# Minibinder substitutions against a death-on-curing family toxin

The target is a type II toxin-antitoxin system death-on-curing family toxin from an unclassified Marivita.

Target sequence: MRGIIWPDLSAILDDYAEYFDEIGQELQIARPEDLQAGFDRARTAFGYDESLDLASLAALLLDGVATRHALVDGNKRLALMCALTFLERNGAFFDAGDLALFQAVEGVVVGRITVEELATFLRANIVDPTGATISKLD

Starting binder: DLEEAIERYRERAEKLLERLKKELSEEEIEVFKHMAKNEAPMLLLAVAALRERNGGDDDDDDDDDDEEDAILERHLRELERRFRRYRRR

Predicted complex (target, then binder):
């Protein structure tokens, strides 16, 4: 039995509201149903194709949140927080240069890279708690 | 620039690790390092948004540096909070 742990959007949003306060802004969700749909994209995809690995699921989650424009501002930050929280909940961590993930998120949002290219980037750069590269989920 | 913000963050995260690591296992030390790396792009997005709000490069006021320093300190607190949450699981 495979144990994918799916994070709770409301818990993530509670934490994310504190990040918004750091820049003197208020978190404003213009389209909450679109946000939930984008957040659920990876879980829905996994329901249709259980061969999807953590990297593919994290990429779908990030893209689903980042590109639906459900927030007035901060869609990229929320998308990244969602994807990283998902990986952490499943025992996976990003391990690459500090700018690389920032640039990958920008690339997905402007259409410079595809979701599949993002998944490939994550797969090459996520590790378990000991620092070993994570293989595809069994 | 954004690379300078990362370097300041990294330095402070390393000092935080040095303070904590006497009580950590080898695995917990590695997890802390990974979580610190994962927090860096969140920091960069916040700093970029702050600089955009403040009108970009034409900055001659020390108050903007104080705001970025507050962001750095917030992200360090979040790193520690996320790590403590991980340890309790």
């Amino acid at each position: 039995m495979r144990g994918i742990i799916w994070p709770d959007l409301s818990a993530i949003l509670d934490d994310y509201a504190e990040y918004f306060d750091e820049i003197g802004q208020e978190l404003q969700i213009a389209r909450p149903e679109d946000l939930q749909a984008g957040f659920d994209r990876a879980r829905t995809a996994f329901g249709y194709d259980e061969s999807l690995d953590l990297a593919s699921l994290a990429a779908l989650l990030l893209d689903g949140v980042a590109t639906r424009h459900a927030l007035v501002d901060g869609n990229k930050r929320l998308a990244l927080m969602c994807a990283l929280t998902f990986l952490e909940r499943n025992g996976a961590f990003f391990d690459a240069g500090d700018l690389a993930l920032f640039q990958a998120v920008e690339g997905v949002v402007v259409g410079r890279i595809t979701v599949e290219e993002l998944a490939t980037f994550l797969r090459a750069n996520i590790v378990d708690p000991t620092g070993a590269t994570i293989s595809k989920l069994d | 620039d954004l690379e300078e913000a990362i370097e300041r963050y990294r330095e402070r995260a390393e000092k935080l690790l040095e303070r904590l690591k006497k009580e950590l296992s080898e695995e917990e030390i590695e997890v802390f390092k990974h979580m610190a790396k994962n927090e860096a792009p969140m920091l960069l997005l916040a700093v970029a948004a702050l600089r955009e709000r403040n009108g970009g490069d034409d900055d001659d006021d020390d108050d903007d540096d104080d705001e970025e320093d507050a962001i750095l300190e917030r992200h360090l607190r979040e790193l520690e909070r996320r790590f403590r949450r991980y340890r309790r699981r």

All structures and changes in binding described here are computed, not measured.

## Design 1: H34F/H75W

H34F/H75W underperforms the starting binder in silico, so that binder remains the incumbent. Its His34, on helix 2, lies against target Phe93, Asp95 and Val127. Its His75, on helix 3, rests on target Tyr19 and hydrogen-bonds to Glu22. Larger aromatics may fit poorly or disrupt that bond, but the variant has no reliable modelled pose, and neither substitution can be singled out.

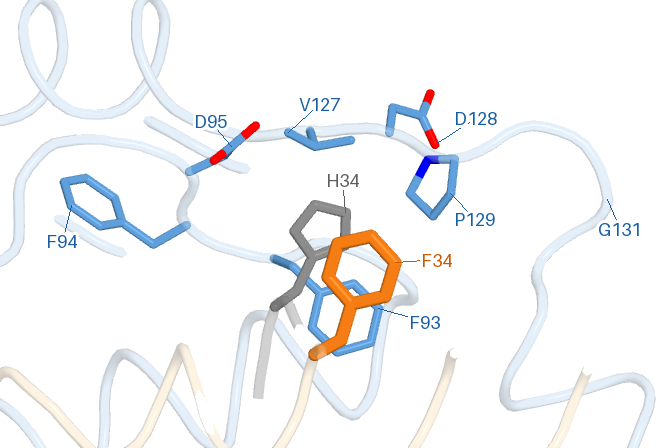
H34F near target Phe93, Asp95 and Val127, with the old side chain gray, the new one orange and target residues blue. Only one of the repeated predictions is pictured each time, with dashes for its possible hydrogen bonds; the text follows the consensus of the predictions, so the two can differ.

## Design 2: R82Y/R89Y

R82Y/R89Y is predicted to diminish binding sharply. Binder Arg82, on helix 3, forms a salt bridge with target Glu88, which neutral tyrosine cannot replace. The binder's terminal Arg89 sits near the target's own Arg89, so removing that charge might relieve repulsion. The lost bridge is the likelier cost, though the variant's placement is too uncertain to tell.

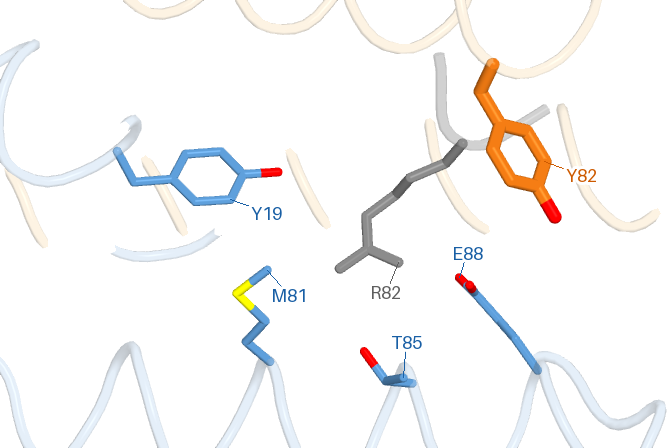
R82Y, superimposed on the earlier pose, with target Met81, Thr85 and Glu88.

## Design 3: L44V

L44V performs about like the incumbent in silico and is not kept. Binder Leu44, on helix 2, leans on target Phe102. Valine still reaches that ring and also touches Leu99. Elsewhere, binder Arg77 gains a salt bridge to target Glu22, while binder Glu39 and Met42 lose target Tyr19. Either branched hydrophobic side chain seems adequate at position 44.

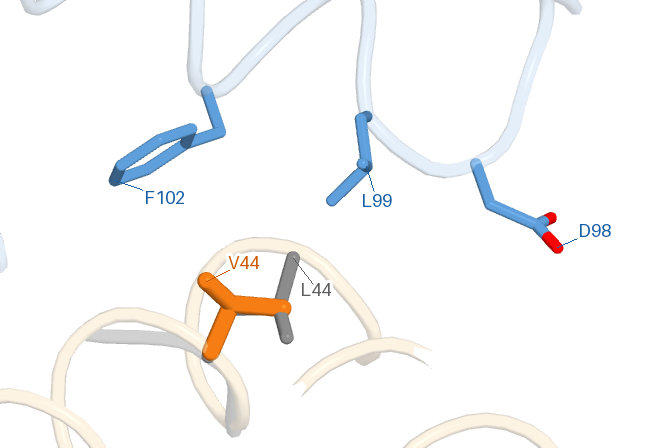
L44V beside target Asp98, Leu99 and Phe102.

## Design 4: R81P

With R81P, predicted binding diminishes greatly. Binder Arg81 only grazes target Glu18, so there is little direct contact to lose, and no dependable pose emerges for the variant. The backbone is the probable explanation: proline lacks the amide hydrogen a helix needs and could kink helix 3 among its interface residues.

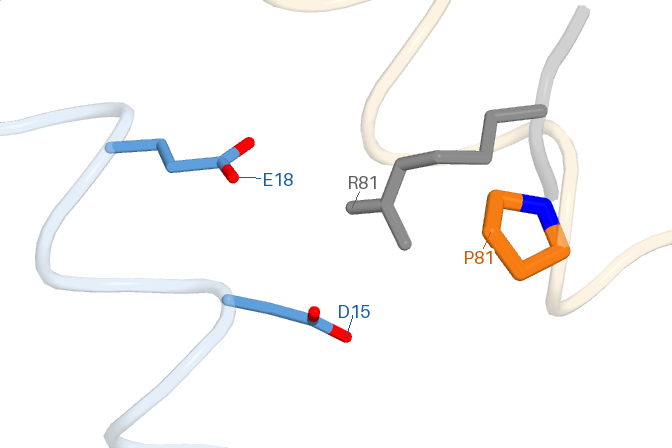
R81P, superimposed on the earlier pose, near target Asp15 and Glu18.

## Design 5: E78N/R89K

E78N/R89K leaves predicted binding essentially unchanged, and the incumbent stays. Binder Glu78 lies on target Tyr19, close to the like-charged Glu18. Asparagine removes that repulsion and hydrogen-bonds to the tyrosine while still resting against it. Binder Lys89 makes no lasting contact, and binder Glu3 loses target Leu99. The local chemistry looks tidier, but brings no net gain.

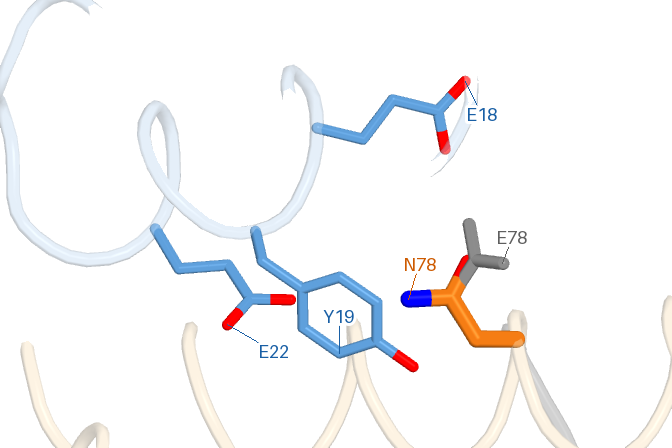
E78N among target Glu18, Tyr19 and Glu22.

## Design 6: L2T/R74Q/R81N

L2T/R74Q/R81N comes out level with the incumbent in silico and is set aside. Binder Thr2 gives up leucine's contact with target Phe102. Binder Gln74 loses arginine's salt bridge to target Glu18 and lies against Tyr19 and Glu22, while binder Asn81 has no regular partner. Neither the Leu2 contact nor that bridge appears essential. Tolerance of asparagine at 81 also supports a backbone explanation for the proline result.

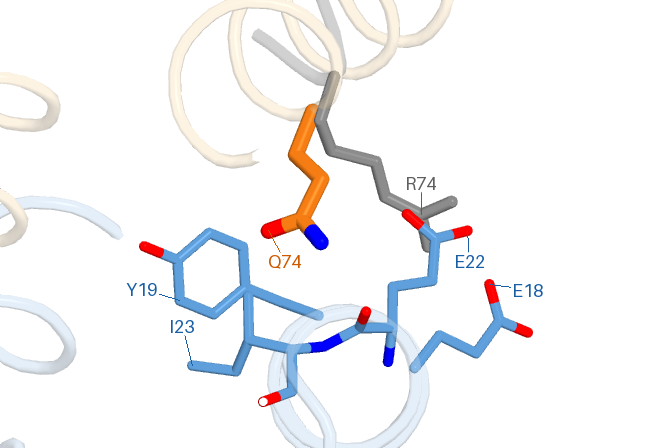
R74Q with target Glu18, Tyr19, Glu22 and Ile23.

## Design 7: N38G

N38G is predicted to boost binding and becomes the incumbent. Binder Asn38, on helix 2, presses against target Leu84 and Phe94 and hydrogen-bonds to the Phe94 backbone. Glycine only brushes those residues. Neighbouring binder Lys37 now packs against target Asp95, while binder Glu39, Met42 and Glu78 lose contacts with target Tyr19.

Glycine usually costs helix stability, and here it removes a hydrogen bond too, so the contacts alone do not explain the gain. One inference is that space is tight and the helix seats better without a side chain here.

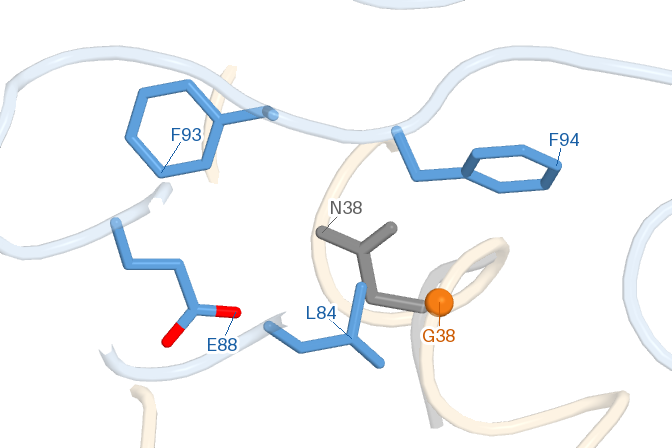
N38G facing target Leu84, Phe93 and Phe94.

## Design 8: M42Y/L45V

M42Y/L45V underperforms the new incumbent by a wide margin in silico. Both positions are on helix 2: binder Met42 rests on target Leu80 and Met81, and binder Leu45 on target Lys76, Arg77 and Phe102. The variant cannot be placed with confidence. A rigid tyrosine may crowd a site that flexible methionine fits, valine may be too short to span leucine's partners, or both.

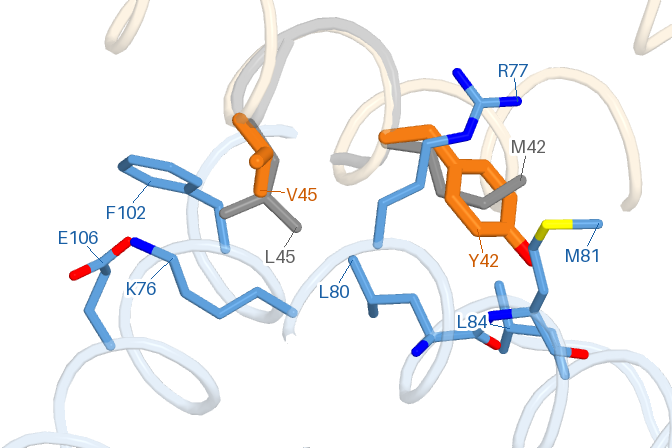
M42Y and L45V near target Lys76, Arg77, Leu80, Met81 and Phe102.

## Design 9: I6H/R10N/H34T

I6H/R10N/H34T is predicted to diminish binding severely. On helix 1, binder Ile6 contacts target Asp98 and Leu99, and binder Arg10 forms a salt bridge with Asp98. Histidine is more polar than isoleucine, and asparagine cannot supply arginine's charge. Threonine at binder position 34 also has less reach toward target Phe93 and Val127. Without a trustworthy pose, the loss cannot be apportioned.

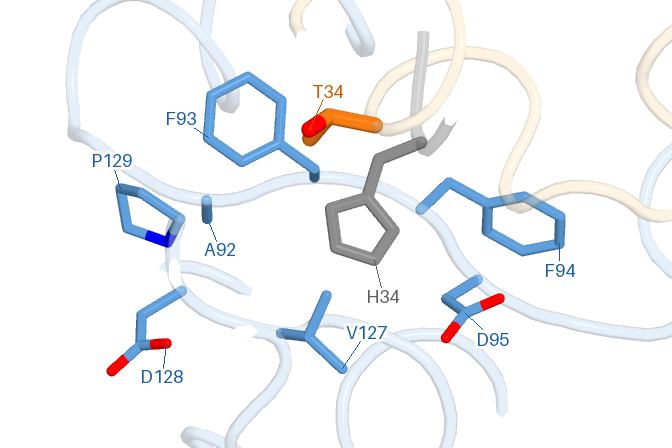
H34T, superimposed on the earlier pose, near target Phe93, Asp95 and Val127.

## Design 10: R74A/R89K

R74A/R89K outperforms the incumbent in silico and replaces it. Binder Arg74 now lies against target Glu22 and Ile23, whereas alanine sits on Tyr19. New contacts form from binder Ala46 to target Arg77, binder Arg77 to target Glu22, and binder Arg81 to target Glu18. Binder Lys89 lacks even arginine's faint contact with target Arg89.

Trimming position 74 may let helix 3 settle closer. R89K also appeared in the neutral design 5, which points toward R74A, though neither is tested alone.

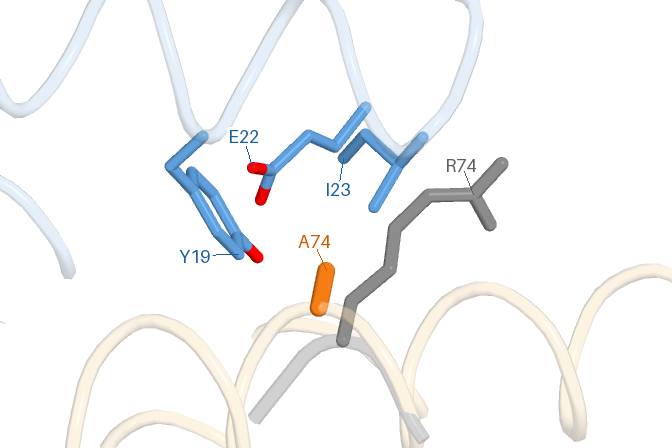
R74A beside target Tyr19, Glu22 and Ile23.

## Design 11: A46Y

Predicted binding diminishes with A46Y. Binder Ala46, on helix 2, touches target Arg77, and tyrosine keeps that contact while extending to Ile23. Binder Ala40, Met42 and Leu45 also gain contacts, so the contact pattern does not account for the decline. The large ring may simply be awkward to accommodate where a methyl group suffices.

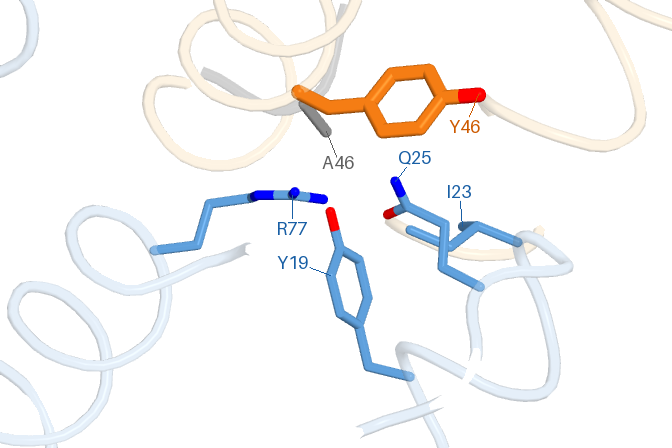
A46Y near target Tyr19, Ile23 and Arg77.

## Design 12: G38L

G38L underperforms heavily in silico. Leucine makes real contact with target Leu84 and Phe94, which looks like a good hydrophobic match. However, binder Glu27, Val31 and Met35 lose target Pro129, Phe93 and Glu88 respectively, even as contacts form farther along helix 2. The side chain plausibly acts as a wedge, lifting the start of the helix. With glycine ahead of both asparagine and leucine, position 38 appears to need clearance.

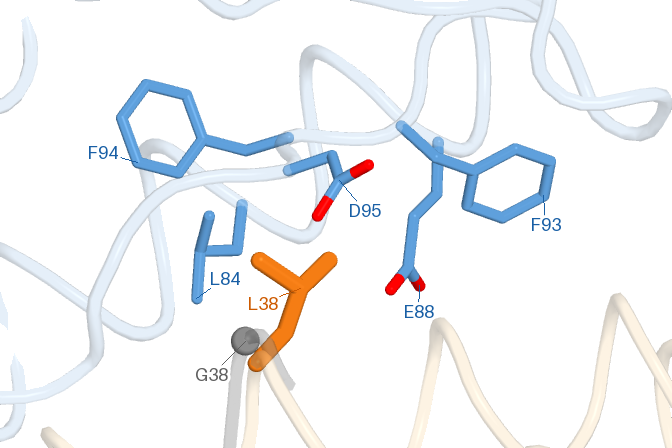
G38L facing target Leu84, Glu88, Phe93 and Phe94.

## Design 13: A48G/I71F/R81E

A48G/I71F/R81E is predicted to diminish binding substantially. Binder Gly48 loses alanine's contact with target Phe102, while binder Phe71 meets target Ile23 more fully than isoleucine does. In this incumbent, binder Arg81 forms salt bridges with target Glu18 and Glu22. Glutamate loses them and brings negative charge toward an acidic patch.

That reversal is a likely contributor, although it is not isolated. Asparagine was tolerated earlier, but it is neutral, and Arg81 was hardly engaged then.

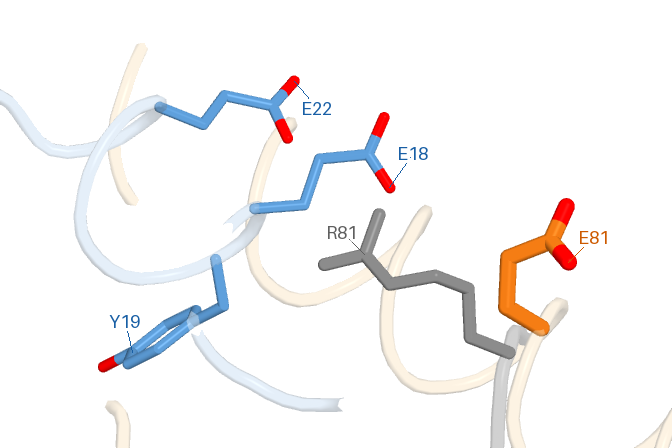
R81E near target Glu18, Tyr19 and Glu22.

## Design 14: H34M/Y86W

H34M/Y86W is predicted to boost binding, and both substitutions are carried forward. Binder Met34 keeps histidine's contact with target Phe93 and exchanges Asp95 and Val127 for Pro129. On helix 3, binder Trp86 retains tyrosine's contact with target Phe93 and adds Glu88. Binder Pro41 loses target Leu80.

Together, the pair may cover Phe93 better. Methionine's length and flexibility could suit position 34 better than phenylalanine or threonine, but each was tried alongside different substitutions.

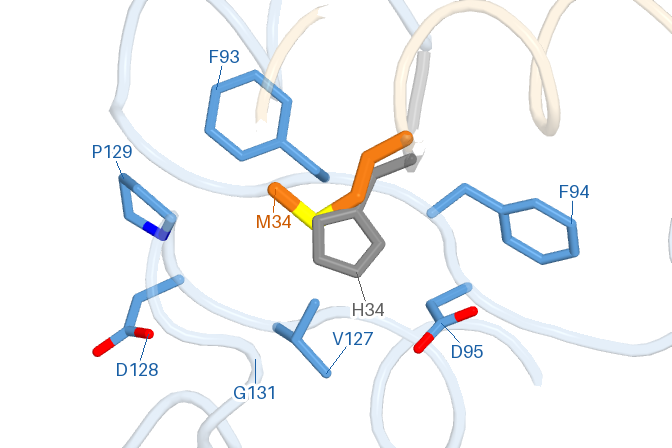
H34M among target Phe93, Asp95, Val127 and Pro129.

## Design 15: R82Y

On its own, R82Y falls far behind the incumbent in silico. Binder Tyr82 lies against target Glu88 and hydrogen-bonds to the Leu84 backbone, but the salt bridge to Glu88 is gone. Binder Leu45 loses target Glu106, binder Glu78 loses target Met81, and binder Lys89 approaches the like-charged target Arg89. Consistent with design 2, the charge pairing seems worth more than what the ring offers.

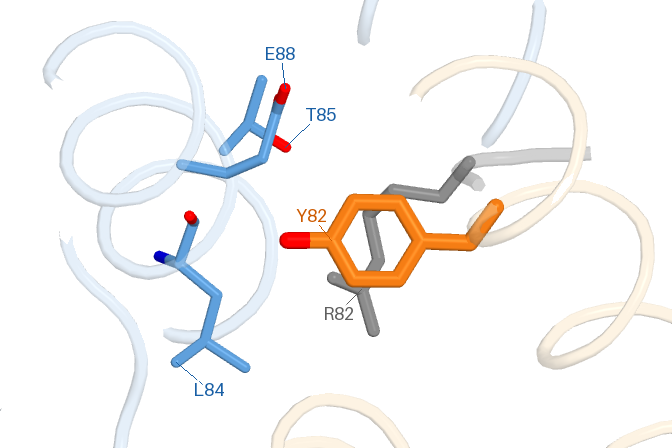
R82Y beside target Leu84, Thr85 and Glu88.

## Design 16: E30R/D57G

E30R/D57G makes no appreciable difference to predicted binding and is not adopted. Binder Glu30, early in helix 2, just skims target Pro129. Arginine hydrogen-bonds to that residue's backbone and touches Thr130, while binder Leu45 loses target Glu106. Binder loop position 57 stays out of steady contact as either residue. The new bond is peripheral and probably competes with water, which would limit its value.

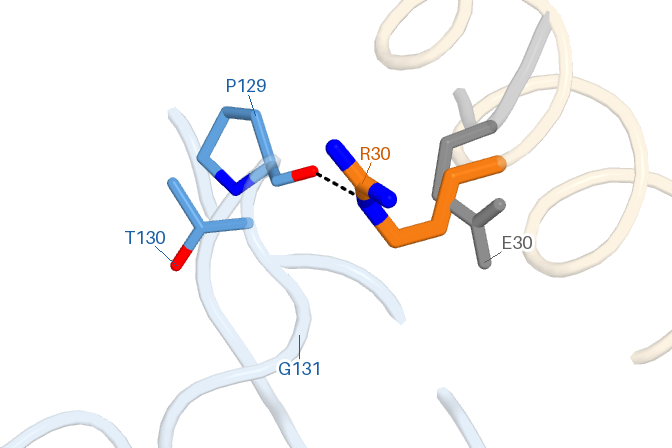
E30R near target Pro129, Thr130 and Gly131.

## Design 17: P41A/I71L/E78L

P41A/I71L/E78L outperforms the incumbent in silico and takes its place. Binder Ala41 keeps proline's contacts with target Leu101 and Phe102 and should allow a more regular helix 2. Binder Leu71 rests on target Ile23, which isoleucine scarcely reaches. Binder Leu78 lies on target Tyr19 and Met81, as glutamate does, but offers them a nonpolar surface.

Further contacts form from binder Leu44, Leu45 and Arg81 to target Leu99, Val105 and Asp15 respectively. Each substitution makes chemical sense, but their individual shares are unknown.

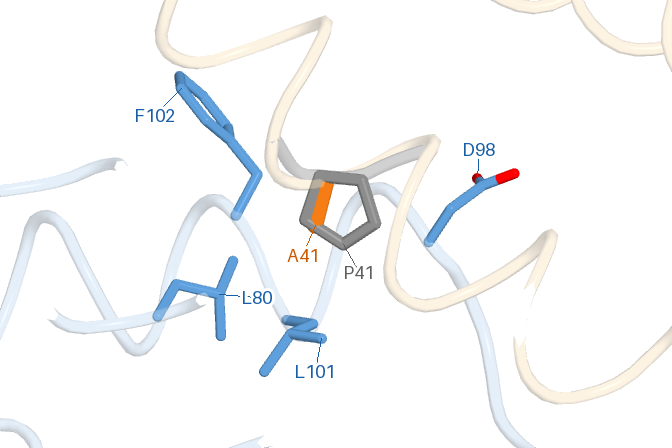
P41A with target Leu80, Leu101 and Phe102.

## The resulting binder

Design 17 is the best overall, carrying H34M/N38G/P41A/I71L/R74A/E78L/Y86W/R89K. It far outperforms the starting binder in silico, and its interface is predicted with confidence.

Final binder: DLEEAIERYRERAEKLLERLKKELSEEEIEVFKMMAKGEAAMLLLAVAALRERNGGDDDDDDDDDDEEDALLEAHLRLLERRFRRWRRK

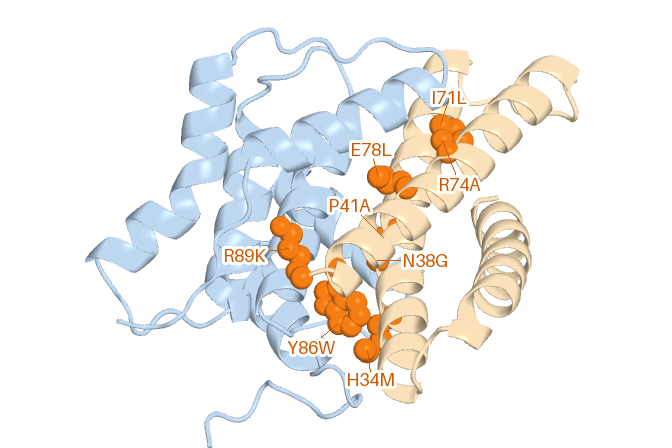
The final complex, with the target pale blue, the binder pale orange and the side chains that differ from the start as orange spheres.

## What this target wants from a binder

The predictions favor a closely seated, largely nonpolar helix 2. Binder Met42 and Leu45 cover the target surface around Leu80, Met81 and Phe102, supported by Ala41, Ala48 and leucine or valine at 44. Small residues are preferred at binder positions 38 and 46, with glycine at 38 the clearest single gain. Binder Val31, Met34, Met35 and Trp86 surround target Phe93.

On helix 3, the favored combination puts binder Ala74, His75 and Leu78 against target Tyr19, and binder Leu71 against target Ile23. Much of this evidence comes from grouped substitutions.

Around that core, the models favor positive binder residues facing the target's acids: Arg82 with Glu88, Arg77 with Glu22, Arg81 with Glu18 and Glu22, Arg85 with Asp15, Lys37 with Asp95, and Arg10 with Asp98. Only the Arg82 pairing is tested by a single substitution.

The predictions argue against bulk at binder positions 38 and 46, proline at 81, tyrosine at 82 and, less certainly, negative charge at 81. Extra contacts alone are a poor guide here, since a residue that touches more of the target can still lower predicted binding.